Side-chain swaps in a nanobody against a YopX protein domain-containing protein

The target is a YopX protein domain-containing protein from Eubacteriales.

Target sequence: MREILFKAKQTNNAQWVEGYFFKDGESNCYIQQGDTGLYYLVNPVTVCEFTGFYDTSVRRIFESDILRVWHSEKPEDFTDFLVYFCEPTGSRVAVSLNSKLEVYDLFKLTLAVRYEVVDNAYDNMEKISEVMLNA

Starting nanobody, numbered sequentially along the chain: QVQLQESGGGLVQAGGSLRLSCAASGTDSGPIFTGWYRQAPGKQREWVAGIFLKDYTGYADFVKGRFTISRDNAKNTVFLQMNSLKPEDTAVYYCNRWFEGPLGAVGPWGKGTQVTVSS

Modelled complex:
Amino acid sequence: MREILFKAKQTNNAQWVEGYFFKDGESNCYIQQGDTGLYYLVNPVTVCEFTGFYDTSVRRIFESDILRVWHSEKPEDFTDFLVYFCEPTGSRVAVSLNSKLEVYDLFKLTLAVRYEVVDNAYDNMEKISEVMLNA
Amino acid sequence: QVQLQESGGGLVQAGGSLRLSCAASGTDSGPIFTGWYRQAPGKQREWVAGIFLKDYTGYADFVKGRFTISRDNAKNTVFLQMNSLKPEDTAVYYCNRWFEGPLGAVGPWGKGTQVTVSS
Repeated sequence: MREILFKAKQTNNAQWVEGYFFKDGESNCYIQQGDTGLYYLVNPVTVCEFTGFYDTSVRRIFESDILRVWHSEKPEDFTDFLVYFCEPTGSRVAVSLNSKLEVYDLFKLTLAVRYEVVDNAYDNMEKISEVMLNA
Repeated sequence: QVQLQESGGGLVQAGGSLRLSCAASGTDSGPIFTGWYRQAPGKQREWVAGIFLKDYTGYADFVKGRFTISRDNAKNTVFLQMNSLKPEDTAVYYCNRWFEGPLGAVGPWGKGTQVTVSS
């Protein structure tokens, strides 16, 4: 069973926190961290849903994560993908961060021998912007 | 097919302001990313500012604090408010969008809009 989890950036220090997302009656957004029970005020535009998939290091893959997928044992032989939730189809997908802009169902990338979360678009918008320059 | 039209450029004195517009026409599937870029004579095109998915904004270091990217409610027009302009901001400014879908529709670059900042 997939856990219903989120991550978002805290408003006071911009650090990521994972857990349950909720709003109070005054439009404040929080994440309650599951293991501590502590509440953190978060920036709602940075809220990322857990995809239900883990990378090969057993880290949770969230919406807007940048997932590195290796094609061989060479450390430079990889493609980075932006993970996102395609709302019209309800699918969790990944798009290659290169001029090909290839879109895959996220499940298909999890069949690779090695893939790891290496960044998130909310931390590195320049990486997203570079795709546009090479397209 | 989506077509993008940049406008709002012009000649302005240093310290002045301009507001650039990036209007989309045609049907689109919703952008993953919309960005403003610029290219000065003899230089490579460089990223200036962007909006990602949920209206999350980001800026290149050389414009931080001076430029503001925003989007209208219909998401058909993206703006770049340019304040405290400097002569080094002189360039042709372009917008482009990255759309979700199998073709990854990043359209061809348009002609852009010229911004000229005199000292």

Every effect on binding described here comes from computation rather than experiment, as does every structure.

1. Versus the starting design, the candidate with Phe33Tyr, Lys54Asn, Tyr56Gln and Gly58Leu is predicted to bind far worse. Beforehand, binder Phe33 lies against target Met125, Ile128, Ser129 and Met132, and binder Lys54 hydrogen-bonds to the backbone of target Val47. Binder Tyr56 covers target Val45, Thr46, Tyr122 and Met125, while binder Gly58 just grazes that methionine. The variant has no reliable bound structure. Extra polarity against a largely greasy surface may hurt, but no single swap can be blamed.

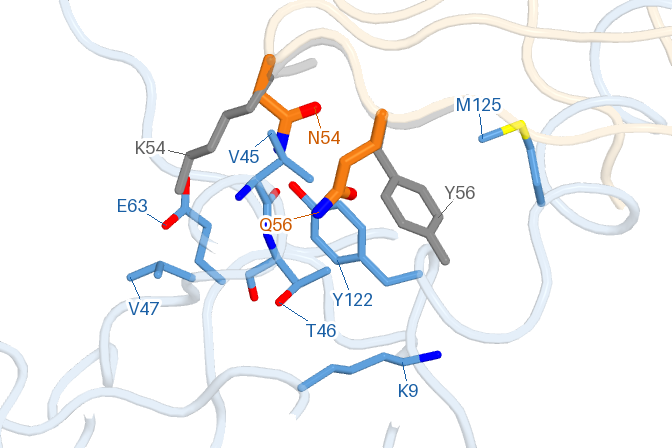
Tyr56Gln and Lys54Asn, overlaid on the earlier pose, with old side chains gray, new ones orange and target residues including Val47, Tyr122 and Met125 blue. These views use one predicted model apiece and draw its polar contacts as dashes; only those that persist from model to model count as bonds in the text.

2. Introducing Gly50Glu, Tyr56Phe, Trp98Tyr and Val106Thr sharply decreases predicted affinity. In the starting design, binder Gly50 skims target Met125, while Trp98 and Val106 in CDR3 share target Leu101 and Met132. This candidate cannot be placed with confidence either, so the four effects cannot be separated.

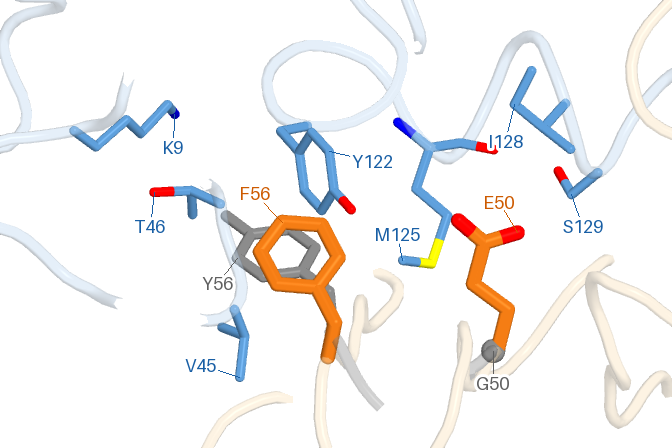
Tyr56Phe and Gly50Glu, overlaid on the earlier pose, near target Tyr122, Met125 and Ser129.

3. With Phe33Tyr, Glu100Ile, Gly104Glu and Val106Pro included, the binder is expected to fall far behind the starting design. Binder Tyr33 keeps only target Met132, and Ile100 gives up the glutamate's contact with target Tyr84. Neither Glu104 nor Pro106 finds a steady partner, and binder Trp98 loses target Val131. The widespread loss of packing probably explains the drop.

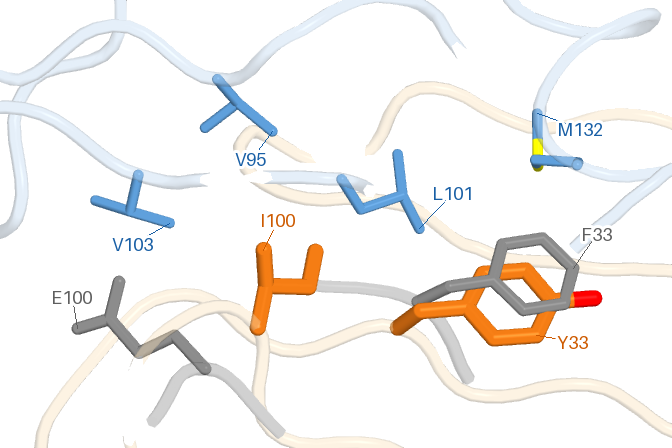
Phe33Tyr and Glu100Ile, with the old binder overlaid on the new pose, near target Val95, Val103 and Met132.

4. The predicted outcome for Trp98Tyr alone, compared with the starting design, is a large loss. The tryptophan occupies a hydrophobic patch formed by target Leu82, Val95, Leu97, Leu101, Ile128, Val131 and Met132. The tyrosine variant yields no trustworthy pose. One plausible reason is the cost of burying a hydroxyl among side chains that offer no good hydrogen-bond partner.

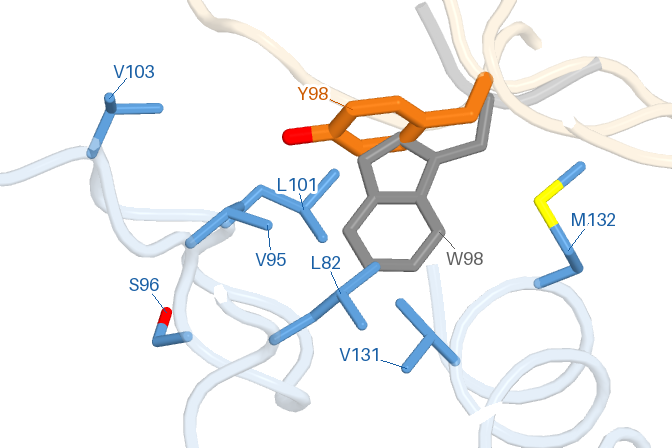
Trp98Tyr, overlaid on the earlier pose, among target Leu82, Val95, Leu101, Val131 and Met132.

5. In the Tyr56Met variant, the binder's modelled hold on the target is weaker. This CDR2 methionine still reaches target Tyr122 and Met125, but loses target Val45 and Thr46 and the hydrogen bond to the Tyr122 backbone. The site seems to reward tyrosine's combination of a broad ring and a polar tip.

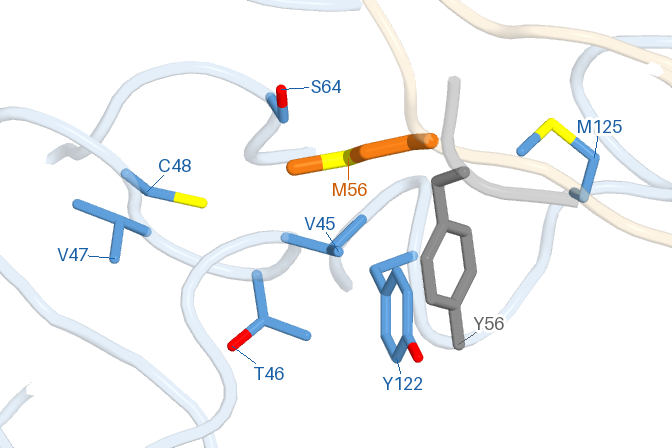
Tyr56Met beside target Val45, Thr46, Tyr122 and Met125.

6. Trp98Leu vs. the starting design: about equivalent in predicted binding. Leucine retains only target Met132 from the tryptophan's patch, but binder Phe52 picks up target Ile128, and the backbone of binder Gly101 hydrogen-bonds to target Tyr84. These gains may compensate. Set beside the tyrosine result, this suggests that nonpolar character matters more than aromaticity here. Trp98 stays.

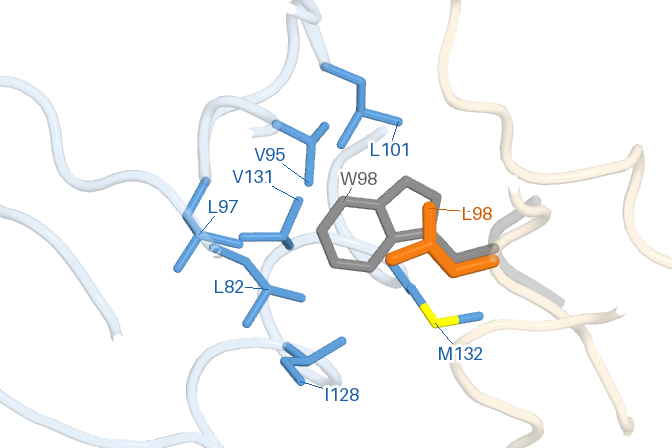
Trp98Leu among target Leu82, Leu97, Leu101, Ile128 and Met132.

7. Versus the starting design, Val106Ile is predicted to bind better. Isoleucine preserves the valine's contacts with target Leu101, Met132 and Ala135 and also reaches target Val131. Its extra carbon probably fills a little more of this nonpolar surface. This candidate becomes the best design so far.

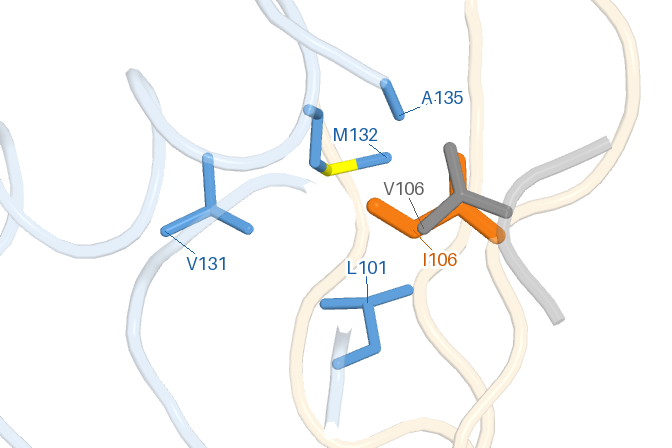
Val106Ile beside target Leu101, Val131, Met132 and Ala135.

8. Introducing Gly50Pro into the best design so far decreases its predicted affinity. Proline settles against target Met125, which glycine hardly reaches. However, binder Phe33 loses that methionine, and framework Tyr37 loses its packing with target Ser129 and Met132. The rigid ring may displace its neighbours, costing more than it adds, and Gly50 stays.

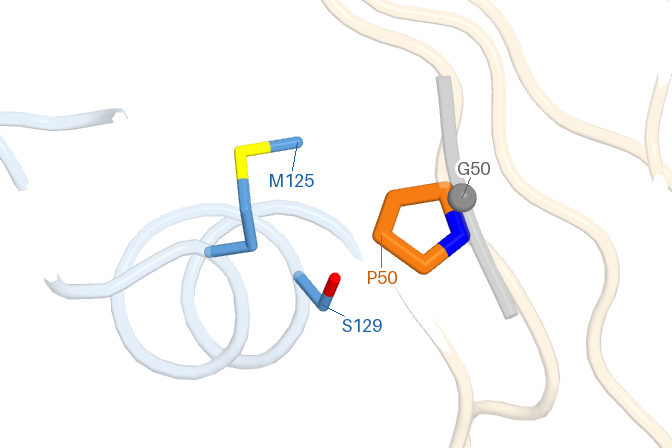
Gly50Pro near target Met125 and Ser129.

9. As long as Glu100Leu is included, the binder is expected to outbind the best design so far. The CDR3 glutamate lies against target Tyr84 and Pro88, close to the like charge of target Glu87. Leucine instead nestles against target Tyr84, Cys86 and Val103, while several contacts shift elsewhere. Relief of repulsion and a better hydrophobic fit may both contribute. Leu100 is carried forward with Ile106.

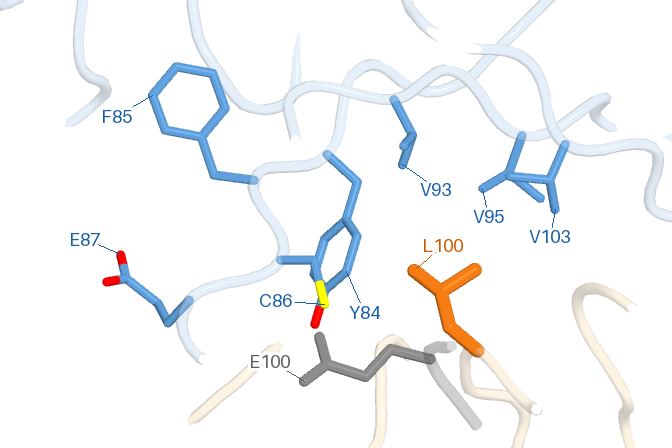
Glu100Leu beside target Tyr84, Cys86, Glu87 and Val103.

10. The predicted outcome for Thr34Ala, compared with the best design so far, is a wash. Neither residue at this CDR1 position touches the target consistently, and binder Trp98 merely trades target Val95 for Leu97. The swap is not kept.

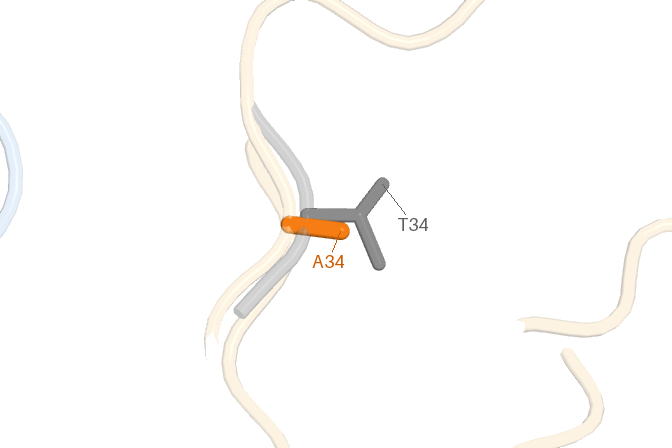
Thr34Ala, with no target residue close enough to be drawn.

11. When Trp98Leu is tried on this newer background, the binder's modelled hold is essentially unchanged. Leucine keeps target Leu101 and Met132 but lets go of Val95 and Ile128. Binder Phe52 again takes up target Ile128, which may offset the smaller side chain. Tryptophan is retained.

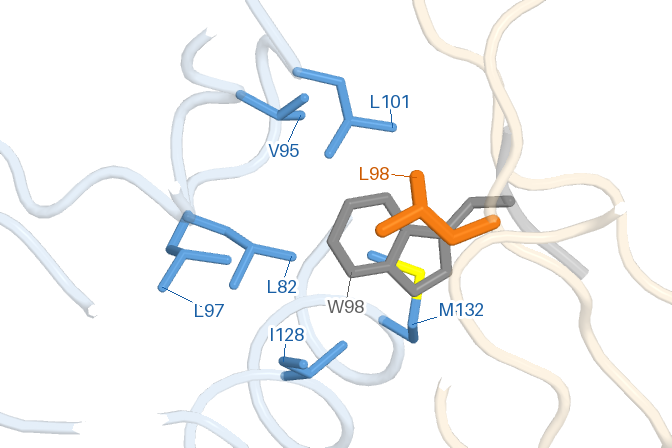
Trp98Leu among target Val95, Leu101, Ile128 and Met132.

12. Gly107Asp vs. the best design so far: roughly equal in predicted affinity. The glycine only brushes target Leu101 and Met132, and aspartate makes no lasting contact. Elsewhere, binder Phe33 and Tyr37 regain target Met132, while binder Trp109 loses target Met132 and Leu133. Such shifts appear to cancel, and the swap is dropped.

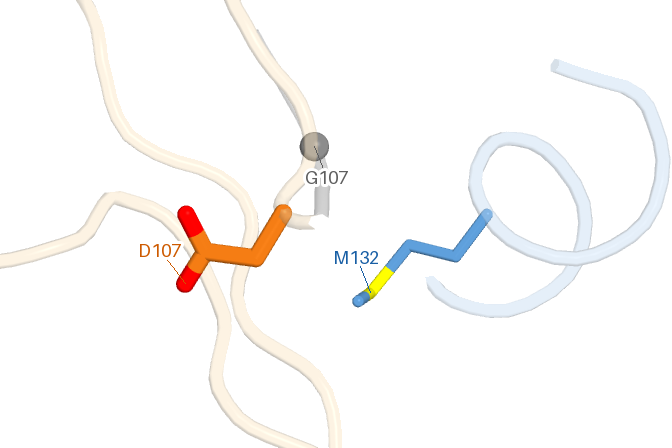
Gly107Asp near target Met132.

13. Versus the best design so far, the candidate with Gly30Pro, Ile32Tyr, Lys54Ser and Leu103Thr is predicted to bind better. Where binder Ile32 rests on target Tyr84, Tyr32 lies against target Leu82 and hydrogen-bonds to target Ser64. Binder Lys54 has no steady contact by this stage, whereas Ser54 fits against target Val45 and Tyr122, hydrogen-bonding to the valine's backbone and to the tyrosine. Binder positions 30 and 103 touch little before or after, and binder Phe52 shifts from target Ser64 and Leu82 to Met125 and Ile128. The new hydrogen bonds are a plausible source of the gain, though no swap is tested alone. All four are carried forward.

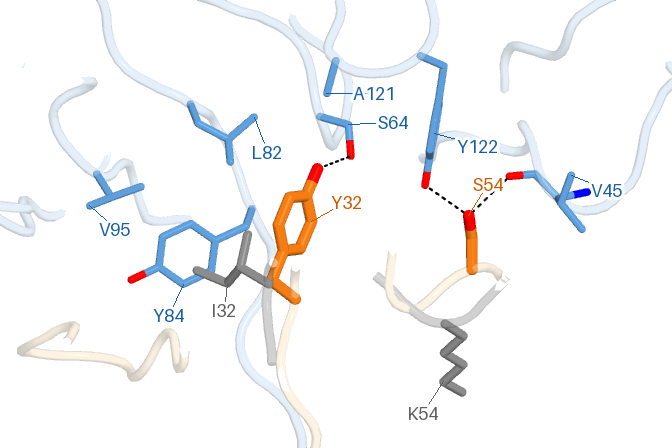
Ile32Tyr and Lys54Ser beside target Val45, Ser64, Leu82, Tyr84 and Tyr122.

14. Introducing Thr103Val leaves predicted affinity about where it is. These similarly shaped side chains both just graze the target's own Val103, so the hydroxyl seems to matter little. The binder keeps Thr103.

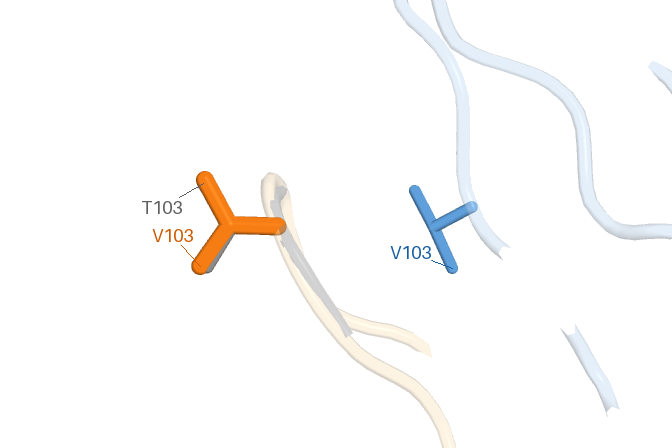
Binder Thr103Val near target Val103.

15. With Gly104Val included, the binder is expected to track the best design so far closely. Glycine only skims target Tyr84 and Val103, while valine sits against target Val95, Leu101 and Val103. The contacts do not explain why this added packing brings no gain, and Gly104 stays.

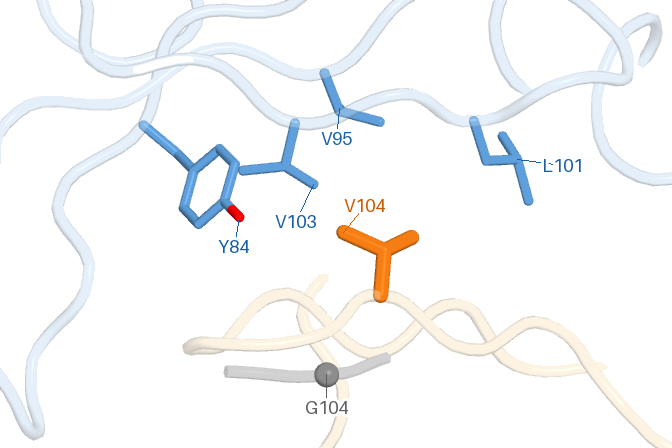
Gly104Val, with the old binder overlaid on the new pose, near target Tyr84, Val95, Leu101 and Val103.

16. The computed outcome for Ala105Lys, against the best design so far, is a draw. Alanine lightly touches target Val95, Leu101 and Val103. Lysine finds no stable partner, so its charge presumably stays clear of that greasy patch. The swap is not adopted.

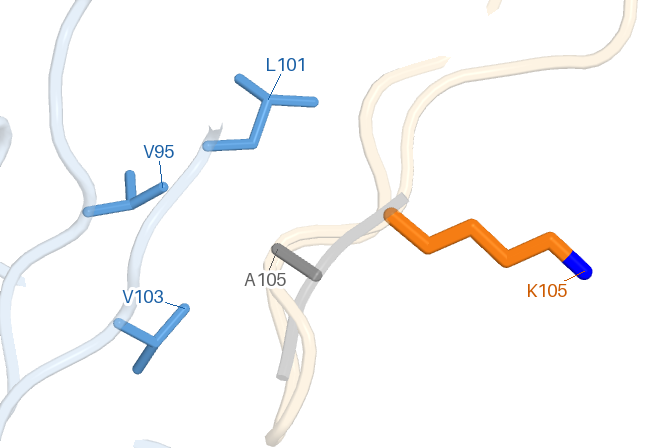
Ala105Lys near target Val95, Leu101 and Val103.

17. In the Ile106Arg variant, the binder's predicted hold on the target is about the same. Despite its earlier benefit, Ile106 now only brushes target Leu101, as does arginine. The position appears to have moved to the edge of the interface, where a charge is tolerated. Ile106 stays.

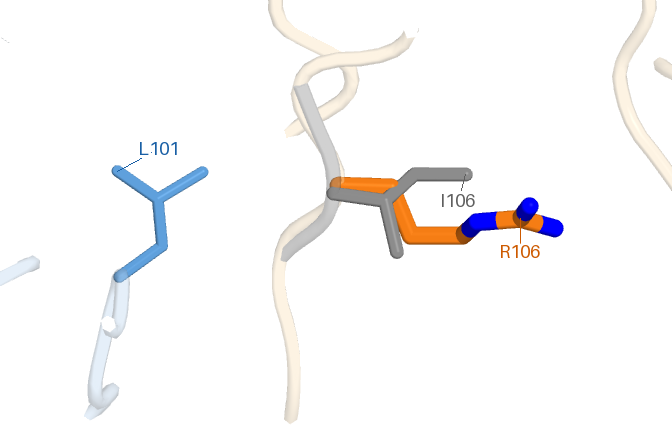
Ile106Arg near target Leu101.

The best design overall is candidate 13, which carries Gly30Pro, Ile32Tyr, Lys54Ser, Glu100Leu, Leu103Thr and Val106Ile. It is predicted to bind far better than the starting nanobody, and its interface is modelled with confidence.

Final sequence: QVQLQESGGGLVQAGGSLRLSCAASGTDSPPYFTGWYRQAPGKQREWVAGIFLSDYTGYADFVKGRFTISRDNAKNTVFLQMNSLKPEDTAVYYCNRWFLGPTGAIGPWGKGTQVTVSS

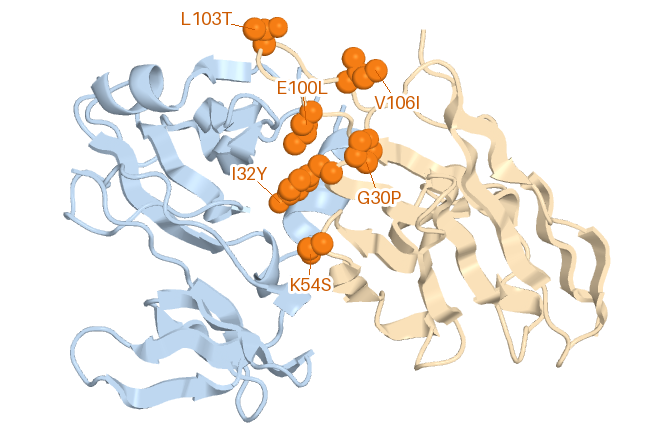
The whole final complex, with the target pale blue, the binder pale orange and side chains that differ from the start as orange spheres.

For this target, the predictions favor broad hydrophobic coverage supported by well-placed hydrogen bonds. Binder Phe33 and Phe52, with framework Tyr37, Trp47 and Trp109, cover the target's helical surface from Ala121 to Leu133. In CDR3, tryptophan or leucine suits position 98, and leucine suits position 100 beside target Tyr84. Isoleucine is favored over valine at 106 while that position lies against the target. Tyrosine at 56 supplies both packing and a hydrogen bond, as do Tyr32 and Ser54, although those two are supported only as part of a group.

The predictions argue against tyrosine at binder position 98, methionine at 56, proline at 50 and a negative charge at 100 near target Glu87. The single swaps tried at 34, 103, 104, 105 and 107 make little difference to predicted binding, even where they add contacts.